# Varying a nanobody against a winged helix DNA-binding protein

The target is a winged helix DNA-binding domain-containing protein from Streptosporangiaceae.

Target sequence: MSGSVAHPRMGIDAVIHPPIRFSVIAILSRHRNFEFGKMCDAVGISAAVLSKHMTSLEAAGYIQVQKGYVGRRPRTWLSITAPGADAFERHTAALLAISRGPS

Starting nanobody, numbered sequentially along the chain: QVQLQESGGGLVQAGGSLRLSCTTSGRTSILNVISWFRQAPGEEREFVGAINWDNPSTYYADSVKGRFTISRDNAKNTFYLQMNSLKTEDTAVYYCAASQGFDLTADEKKYDYWGQGTQVTVSS

The predicted pose of the binder on its target:
Amino acid sequence: MSGSVAHPRMGIDAVIHPPIRFSVIAILSRHRNFEFGKMCDAVGISAAVLSKHMTSLEAAGYIQVQKGYVGRRPRTWLSITAPGADAFERHTAALLAISRGPS
Amino acid sequence: QVQLQESGGGLVQAGGSLRLSCTTSGRTSILNVISWFRQAPGEEREFVGAINWDNPSTYYADSVKGRFTISRDNAKNTFYLQMNSLKTEDTAVYYCAASQGFDLTADEKKYDYWGQGTQVTVSS
Repeated sequence: MSGSVAHPRMGIDAVIHPPIRFSVIAILSRHRNFEFGKMCDAVGISAAVLSKHMTSLEAAGYIQVQKGYVGRRPRTWLSITAPGADAFERHTAALLAISRGPS
Repeated sequence: QVQLQESGGGLVQAGGSLRLSCTTSGRTSILNVISWFRQAPGEEREFVGAINWDNPSTYYADSVKGRFTISRDNAKNTFYLQMNSLKTEDTAVYYCAASQGFDLTADEKKYDYWGQGTQVTVSS
């Protein structure tokens, strides 16, 4: 048994790993905030699909959801949290380590 | 501290175009919305439009919609107000403002930081 080094896959974050959630958090890692409808367009998914995935990301504490307005029209804004940014960095490092394989 | 500096004002004939710049400096990481307001002599300050700092969301007053466009440079430290089809009633001092909140709103009380203004004069 090799207990001294865990395989890099152990660093994969199950909340972030699904492709849609990975795509969403990747965008939020580069922006201070992002409007819900624009996120649907950017990822190419419906509002219902995005809302479902937002619930998972929010429950993990990785994103914040804020209600606001454009004029008098209500809008929803997404942003990444500090824990979310840290989790995204760890997750991408794990993916890179897996892709490089043993050296 | 956040500082806003407008530039690009001047005299232009009706039907013409002018582009204003708002250069932001200091602790800009706390800002989420940039907006433009204007004030003609003897009038209350009037909302022109707003843009989210970092994503493609804008909101314009009805009086300028279709004629004015707010944009930003790639470095995100300068925001522009492109004014086309100018009318004499567009004559005003134009102010850049910034907010830590997310609302793209005409409510000037929501904006925490203000520039000193730049004069735009539209002659007939």

Every structure and outcome below is computed rather than measured, so read them as plausible predictions that remain unverified.

1. Introducing F102S into the binder's CDR3 loop sharply lowers its predicted affinity. In the starting design, Phe102 rests against the target's Asn33, Gln66 and Trp77. With serine there, the nanobody can no longer be placed on the target with confidence. Serine is probably too small to cover the surface that the phenyl ring does, and the starting design remains the current lead.

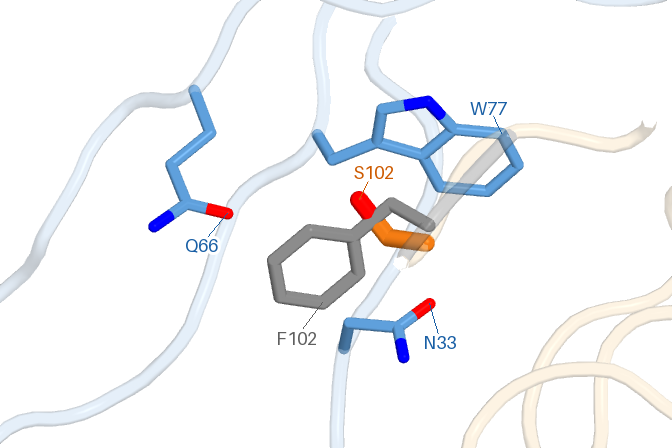
F102S laid onto the earlier design's pose, with the old side chain in gray, the new one in orange, and target residues Asn33, Gln66 and Trp77 in blue. Each close-up shows one of several predicted models, with close polar atoms joined by dashes; the discussion ignores those that don't recur across predictions.

2. One would expect the D103S variant to bind more tightly than the current lead. Asp103, also in CDR3, makes a hydrogen bond to the backbone of Tyr69, on a strand of the target. Serine keeps that bond and also settles against Tyr69. A small, neutral hydroxyl may be easier to tuck beside the strand than a carboxylate, which is costly to pull out of water. D103S is carried forward.

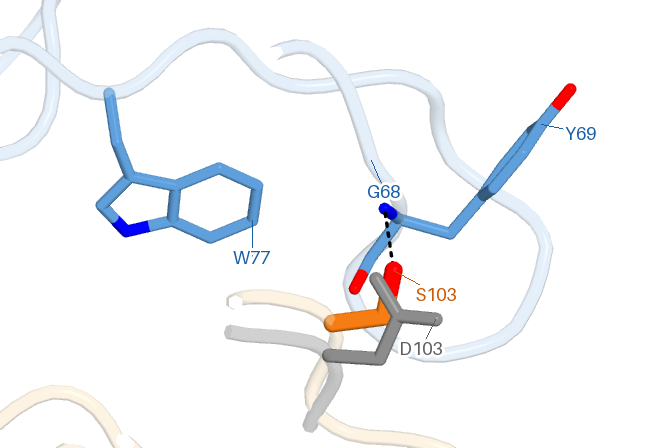
D103S, shown with Gly68, Tyr69 and Trp77 of the target.

3. With F102E in place, the binder is predicted to hold the target more loosely. Glutamate still reaches the target's Gln66 and Trp77 but gives up contact with Asn33, which also loses its hydrogen bond to binder Asn52. A flexible, charged chain appears to be only a partial substitute for a flat, hydrophobic ring, so Phe102 stays.

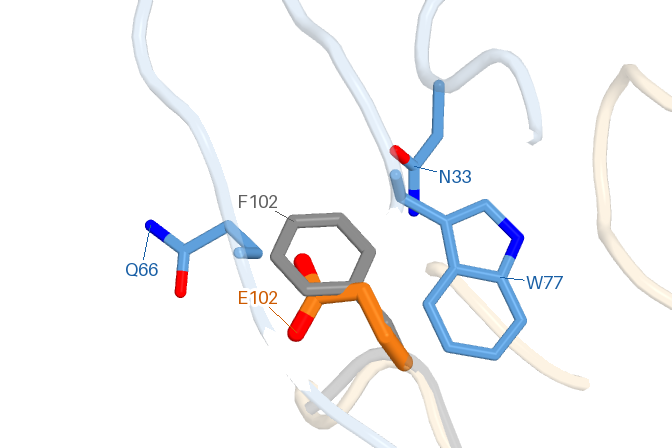
F102E beside target residues Asn33, Gln66 and Trp77.

4. Introducing N55G into CDR2 greatly raises the predicted affinity. Asn55 hydrogen-bonds to the backbone of target Asn33, whereas glycine only grazes that residue and target His31. The gains come from its neighbors in the binder: Pro56 meets target Phe34, Ser57 bonds to target Glu35, and Asn52 trades its bond to Asn33 for contact with target Trp77. Glycine's small size and backbone freedom may let the whole loop sit better. This design becomes the current lead.

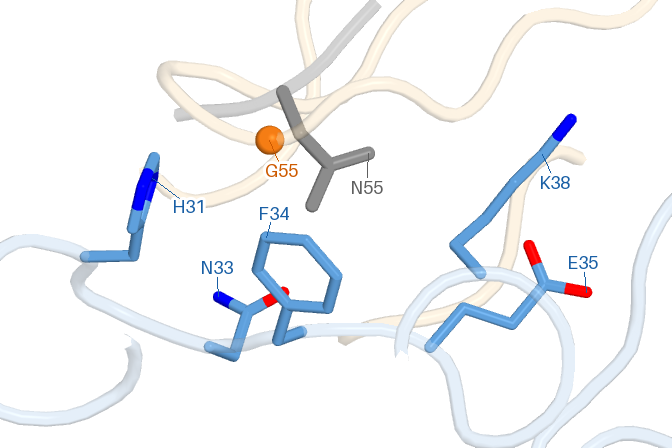
N55G, with the target's His31, Asn33, Phe34, Glu35 and Lys38.

5. The L104K variant would be expected to bind far more weakly than the current lead. Leu104 in CDR3 pairs its backbone with those of target Tyr69 and Gly71 while leaning on Val70 between them. The lysine variant yields no reliable binding arrangement. Lysine could in principle make the same backbone bonds, so the likely trouble is a long, charged side chain beside a hydrophobic valine. Leu104 is kept.

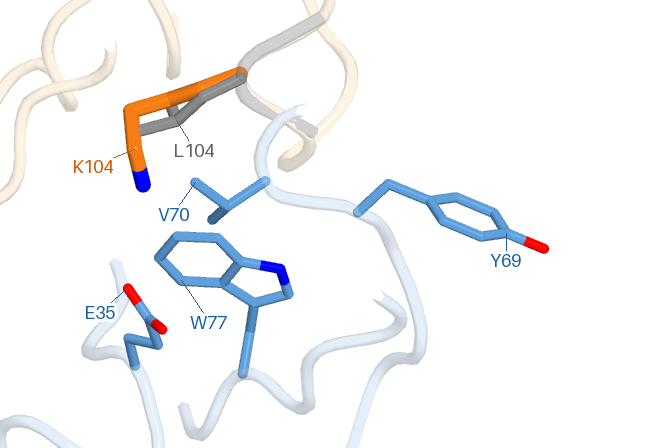
L104K overlaid on the earlier design's pose, with target Glu35, Tyr69, Val70 and Trp77.

6. Once W53D is made, the modelled binder holds the target much more loosely. Trp53 in CDR2 lies against target Arg32, and aspartate replaces that contact with a salt bridge. Binder Asn32 gains a hydrogen bond to the same arginine, but binder Thr28 loses its backbone bond there, and CDR2's Asn52 and Ser57 come away from target Trp77. Pairing opposite charges apparently cannot make up for removing a ring that may help position the loops. The mutation is dropped.

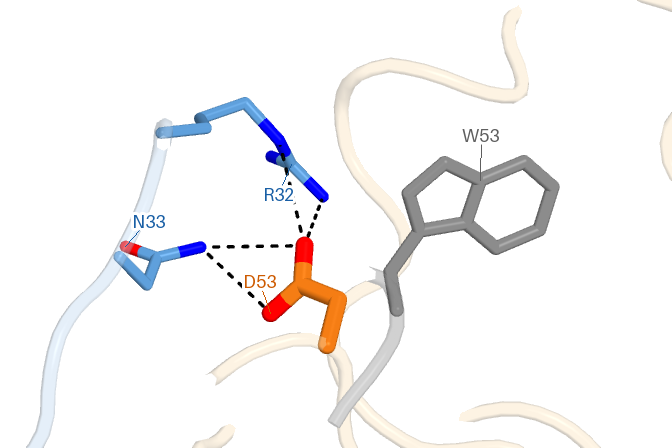
W53D next to Arg32 and Asn33 of the target.

7. Introducing D54T lowers the binder's computed affinity. Asp54 in CDR2 both hydrogen-bonds to and nestles against His31 and Arg32, in a loop of the target. Threonine preserves the bonds but loses the close packing, although binder Asn32 picks up contact with target Asn33. Threonine's branched shape, or its lack of negative charge near the arginine, may suit this loop less well. The current lead keeps Asp54.

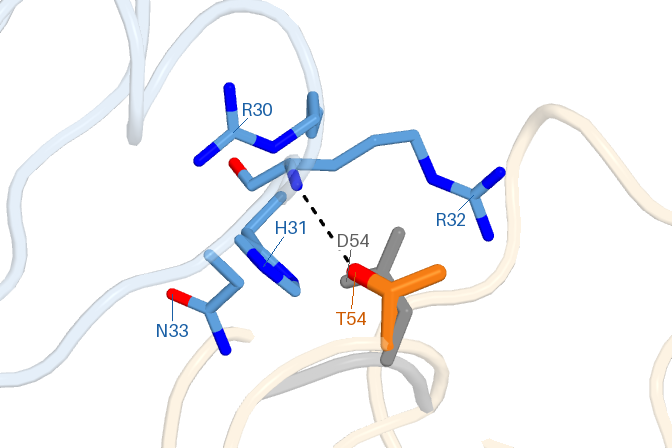
D54T, shown with target residues Arg30, His31, Arg32 and Asn33.

8. One would expect S103K to make binding far weaker than in the current lead. The binder's Ser103 sits against target Tyr69 and bonds to its backbone. With lysine, the predicted complex is too uncertain to read contacts from. Since serine also outperforms aspartate, a reasonable inference is that this spot prefers something small and uncharged. Serine stays.

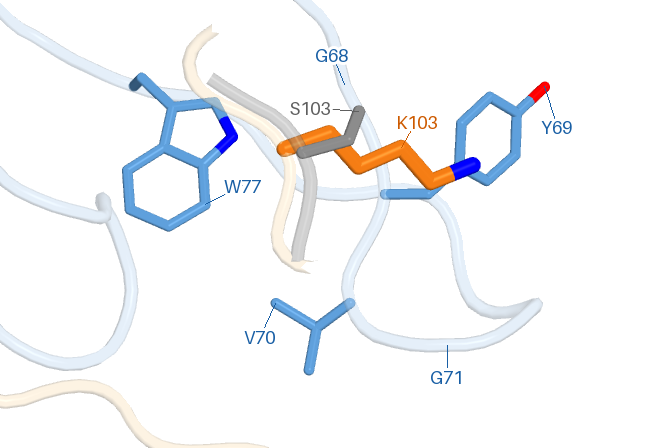
S103K placed on the earlier design's pose, alongside target Gly68, Tyr69, Val70, Gly71 and Trp77.

9. With W53Y in place, the binder is predicted to grip the target more tightly. Tryptophan's packing on target Arg32 gives way to a hydrogen bond from the Tyr53 backbone to target Asn33. In CDR1, the Ser29 backbone and Asn32 gain bonds to Arg32, and Asn32 also closes up against Asn33. Some contacts go: binder Asp54 loses its backbone bond to target His31, Ser57 leaves target Trp77, and Phe102 leaves Asn33. A smaller ring may let CDR1 engage more fully while retaining bulk that aspartate lacks. W53Y joins the current lead.

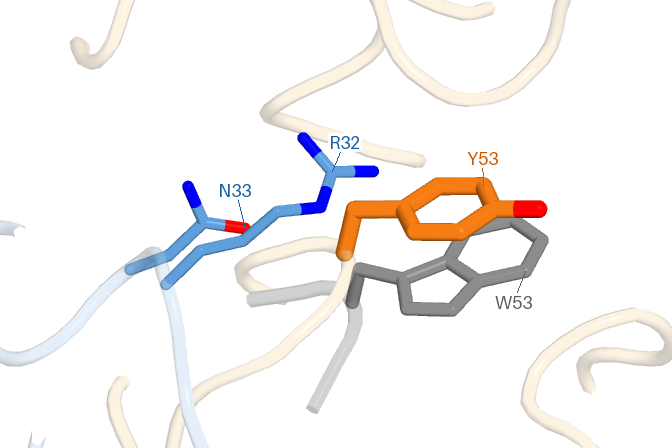
W53Y, with the target's Arg32 and Asn33.

10. Introducing N52P into CDR2 reduces the predicted affinity. Asn52 touches the target's Asn33 and Trp77 and hydrogen-bonds to the latter, while proline keeps only the packing. The binder's Ser57, Phe102 and Leu104 gain contacts with Trp77, but its Asn32 loses packing on Asn33, and its Tyr53 and Asp54 lose hydrogen bonds to that target loop. The rigid proline seems to favor the strand at the loop's expense. Asn52 is retained.

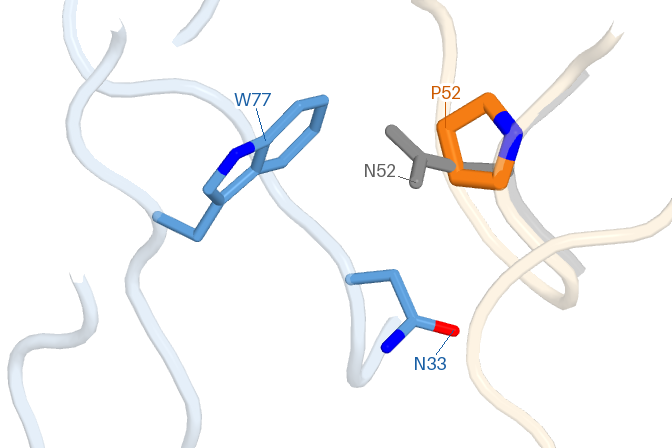
N52P beside target residues Asn33 and Trp77.

11. Compared with the current lead, the L104Y variant is expected to bind much more weakly. Leucine supplies CDR3's contact with target Val70 and its backbone pairing with Tyr69 and Gly71, whereas tyrosine leaves the binder without a dependable placement. Taken with the lysine result, this suggests that charge is not the only concern and that leucine's size and shape matter too. The current lead is unchanged.

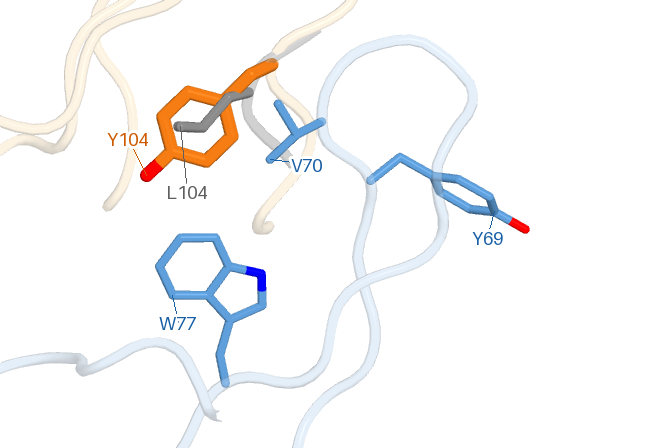
L104Y, shown with Tyr69, Val70 and Trp77 of the target.

12. Once Y59A is made, the binder is predicted to hold on far more loosely. Tyr59 in CDR2 covers the target's Val70 and Gly71, the same stretch that binder Leu104 holds. No convincing complex emerges with alanine, whose methyl group presumably cannot reach across to that patch. Tyr59 stays.

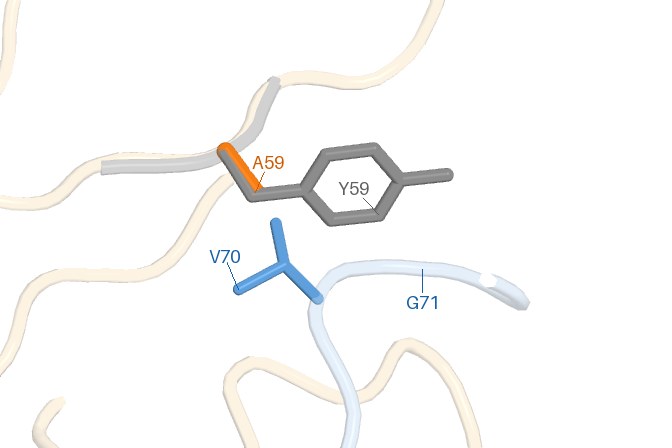
Y59A laid onto the earlier design's pose, with target Val70 and Gly71.

13. Introducing F102G causes a large drop in predicted affinity. In the current lead, Phe102 lies against the target's Gln66 and Trp77, while glycine merely brushes Trp77 and Asn33. Binder Asn32 also loses its hydrogen bonds to target Arg32 and Asn33, and binder Asn52 slips off Asn33. Glycine and serine both cost more than the longer glutamate, which points to a need for bulk here. Phenylalanine is kept.

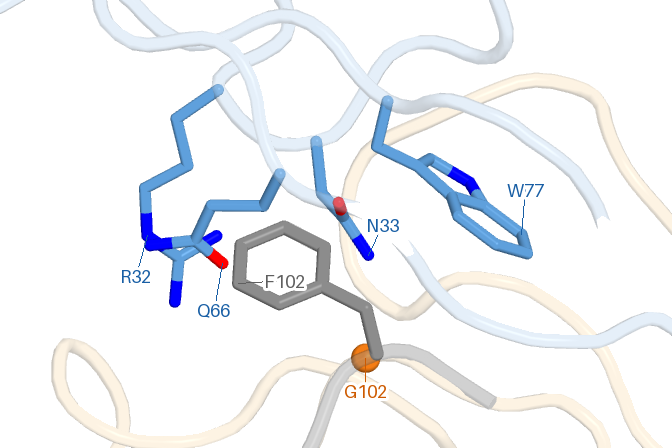
F102G, with target residues Arg32, Asn33, Gln66 and Trp77.

14. One would expect the N32P variant to bind far more weakly than the current lead. Asn32 in CDR1 hydrogen-bonds to the target's Arg32 and Asn33, but proline makes only a glancing contact with Asn33. The backbones of binder Thr28, Leu31 and Tyr53 lose their bonds to the same target loop. Proline cannot donate a hydrogen bond, and its ring probably distorts CDR1 as well. The mutation is set aside.

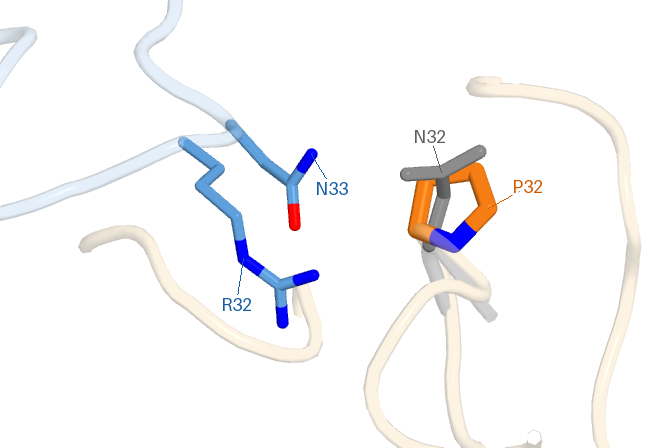
N32P in the binder, next to the target's Arg32 and Asn33.

15. With N32H in place, the binder is predicted to bind about as well as before. Like asparagine, histidine hydrogen-bonds to target Arg32 and Asn33 and rests against the latter. Both side chains can donate and accept hydrogen bonds, which likely explains why one can stand in for the other. With no clear gain, the current lead keeps Asn32.

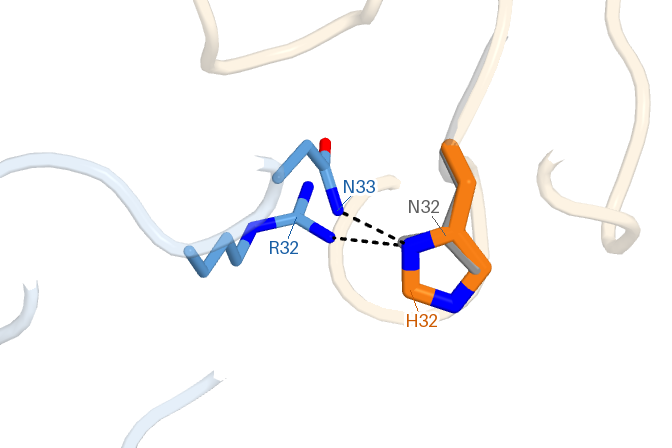
N32H in the binder, shown with Arg32 and Asn33 of the target.

16. Introducing G55Y into CDR2 steeply lowers the computed affinity. Gly55 hardly meets the target, whereas tyrosine reaches its Phe34 and Lys38. Binder Tyr53 and Phe102 also gain contacts, with target Arg32 and Asn33 respectively. However, binder Asn32 loses its bond to Arg32, and both it and Asn52 lose their packing on Asn33. As with asparagine at position 55, a side chain seems to win contacts of its own while spoiling the fit nearby. Glycine stays.

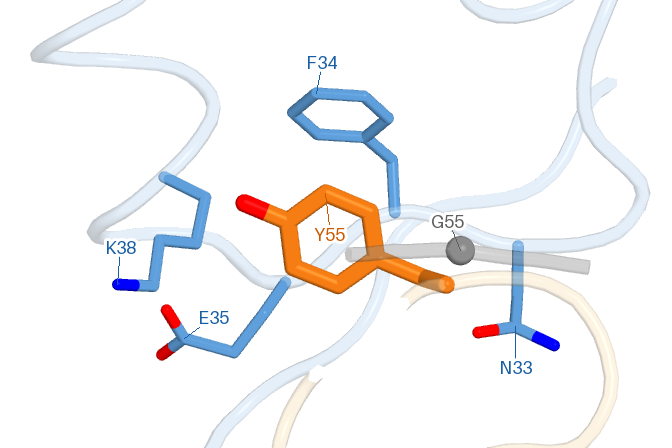
G55Y beside target residues Asn33, Phe34, Glu35 and Lys38.

17. The Y59I variant would be expected to bind much more weakly than the current lead. Where binder Tyr59 lies over target Val70 and Gly71, isoleucine gives no trustworthy pose to inspect. It is larger than alanine and strongly hydrophobic, so greasiness alone appears insufficient. The patch may need the reach and flat face of a ring, and Tyr59 is retained.

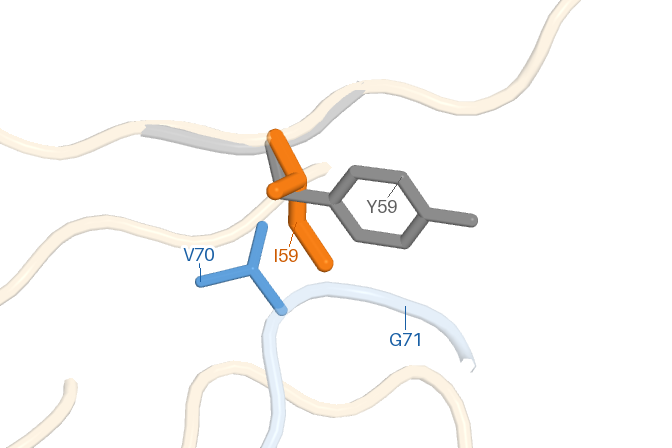
Y59I overlaid on the earlier design's pose, with the target's Val70 and Gly71.

18. Once D54I is made, the modelled binder holds the target far more loosely. In the current lead, Asp54 sits in a web of hydrogen bonds with target His31, Arg32 and Asn33. Isoleucine retains only packing on His31 and a backbone pairing with Asn33. Binder Asn32 and Asn52 lose hydrogen bonds too, and new packing by the binder's Ser57, Phe102 and Leu104 does not compensate. Branched like threonine but without its hydroxyl, isoleucine is probably a poorer match still for this polar loop. Asp54 stays.

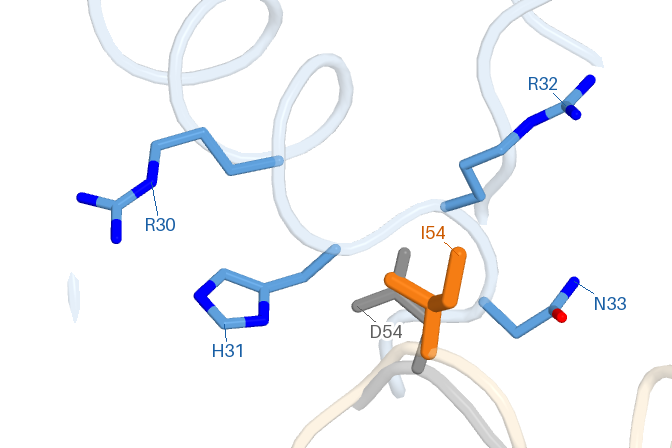
D54I, with Arg30, His31, Arg32 and Asn33 of the target.

The best design overall is D103S/N55G/W53Y, from design 9. It has a confidently modelled interface and is predicted to bind far more tightly than the starting nanobody.

Final sequence: QVQLQESGGGLVQAGGSLRLSCTTSGRTSILNVISWFRQAPGEEREFVGAINYDGPSTYYADSVKGRFTISRDNAKNTFYLQMNSLKTEDTAVYYCAASQGFSLTADEKKYDYWGQGTQVTVSS

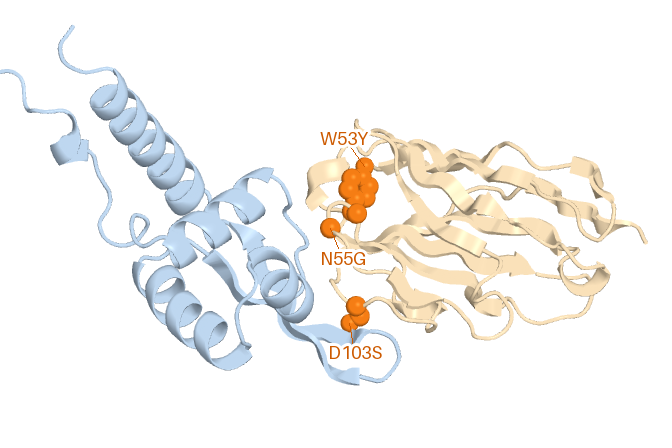
The whole final complex, with the target in pale blue, the binder in pale orange, and the side chains that differ from the start as orange spheres.

The predictions favor a binder that holds two parts of this target together. One is the target loop from His31 to Glu35, which is engaged largely through hydrogen bonds. The backbones of binder Thr28, Ser29 and Leu31 bond to target Arg32, supported by a hydrogen-bonding side chain at binder position 32, either asparagine or histidine. In CDR2, the preferred residues are asparagine at 52, an aromatic at 53 (tyrosine over tryptophan), aspartate at 54 and glycine at 55. The binder's Pro56, Ser57 and framework Lys76 also make contacts, though no mutation tests them.

The other part is the target's strand surface around Gln66, Tyr69, Val70 and Trp77, with the adjoining Gly71. Here the predictions favor close packing and backbone pairing, supplied by the rings of binder Phe102 and Tyr59, a small neutral serine at 103 and leucine at 104.

They disfavor removing the rings at binder positions 53, 59 and 102, putting charge at 102 to 104, and adding bulk at 55 or 104. Proline at 32 or 52 and threonine or isoleucine at 54 also fare poorly. A new salt bridge or a larger contact at one position can come with weaker predicted binding, so judge each mutation by what happens to its neighbors as well.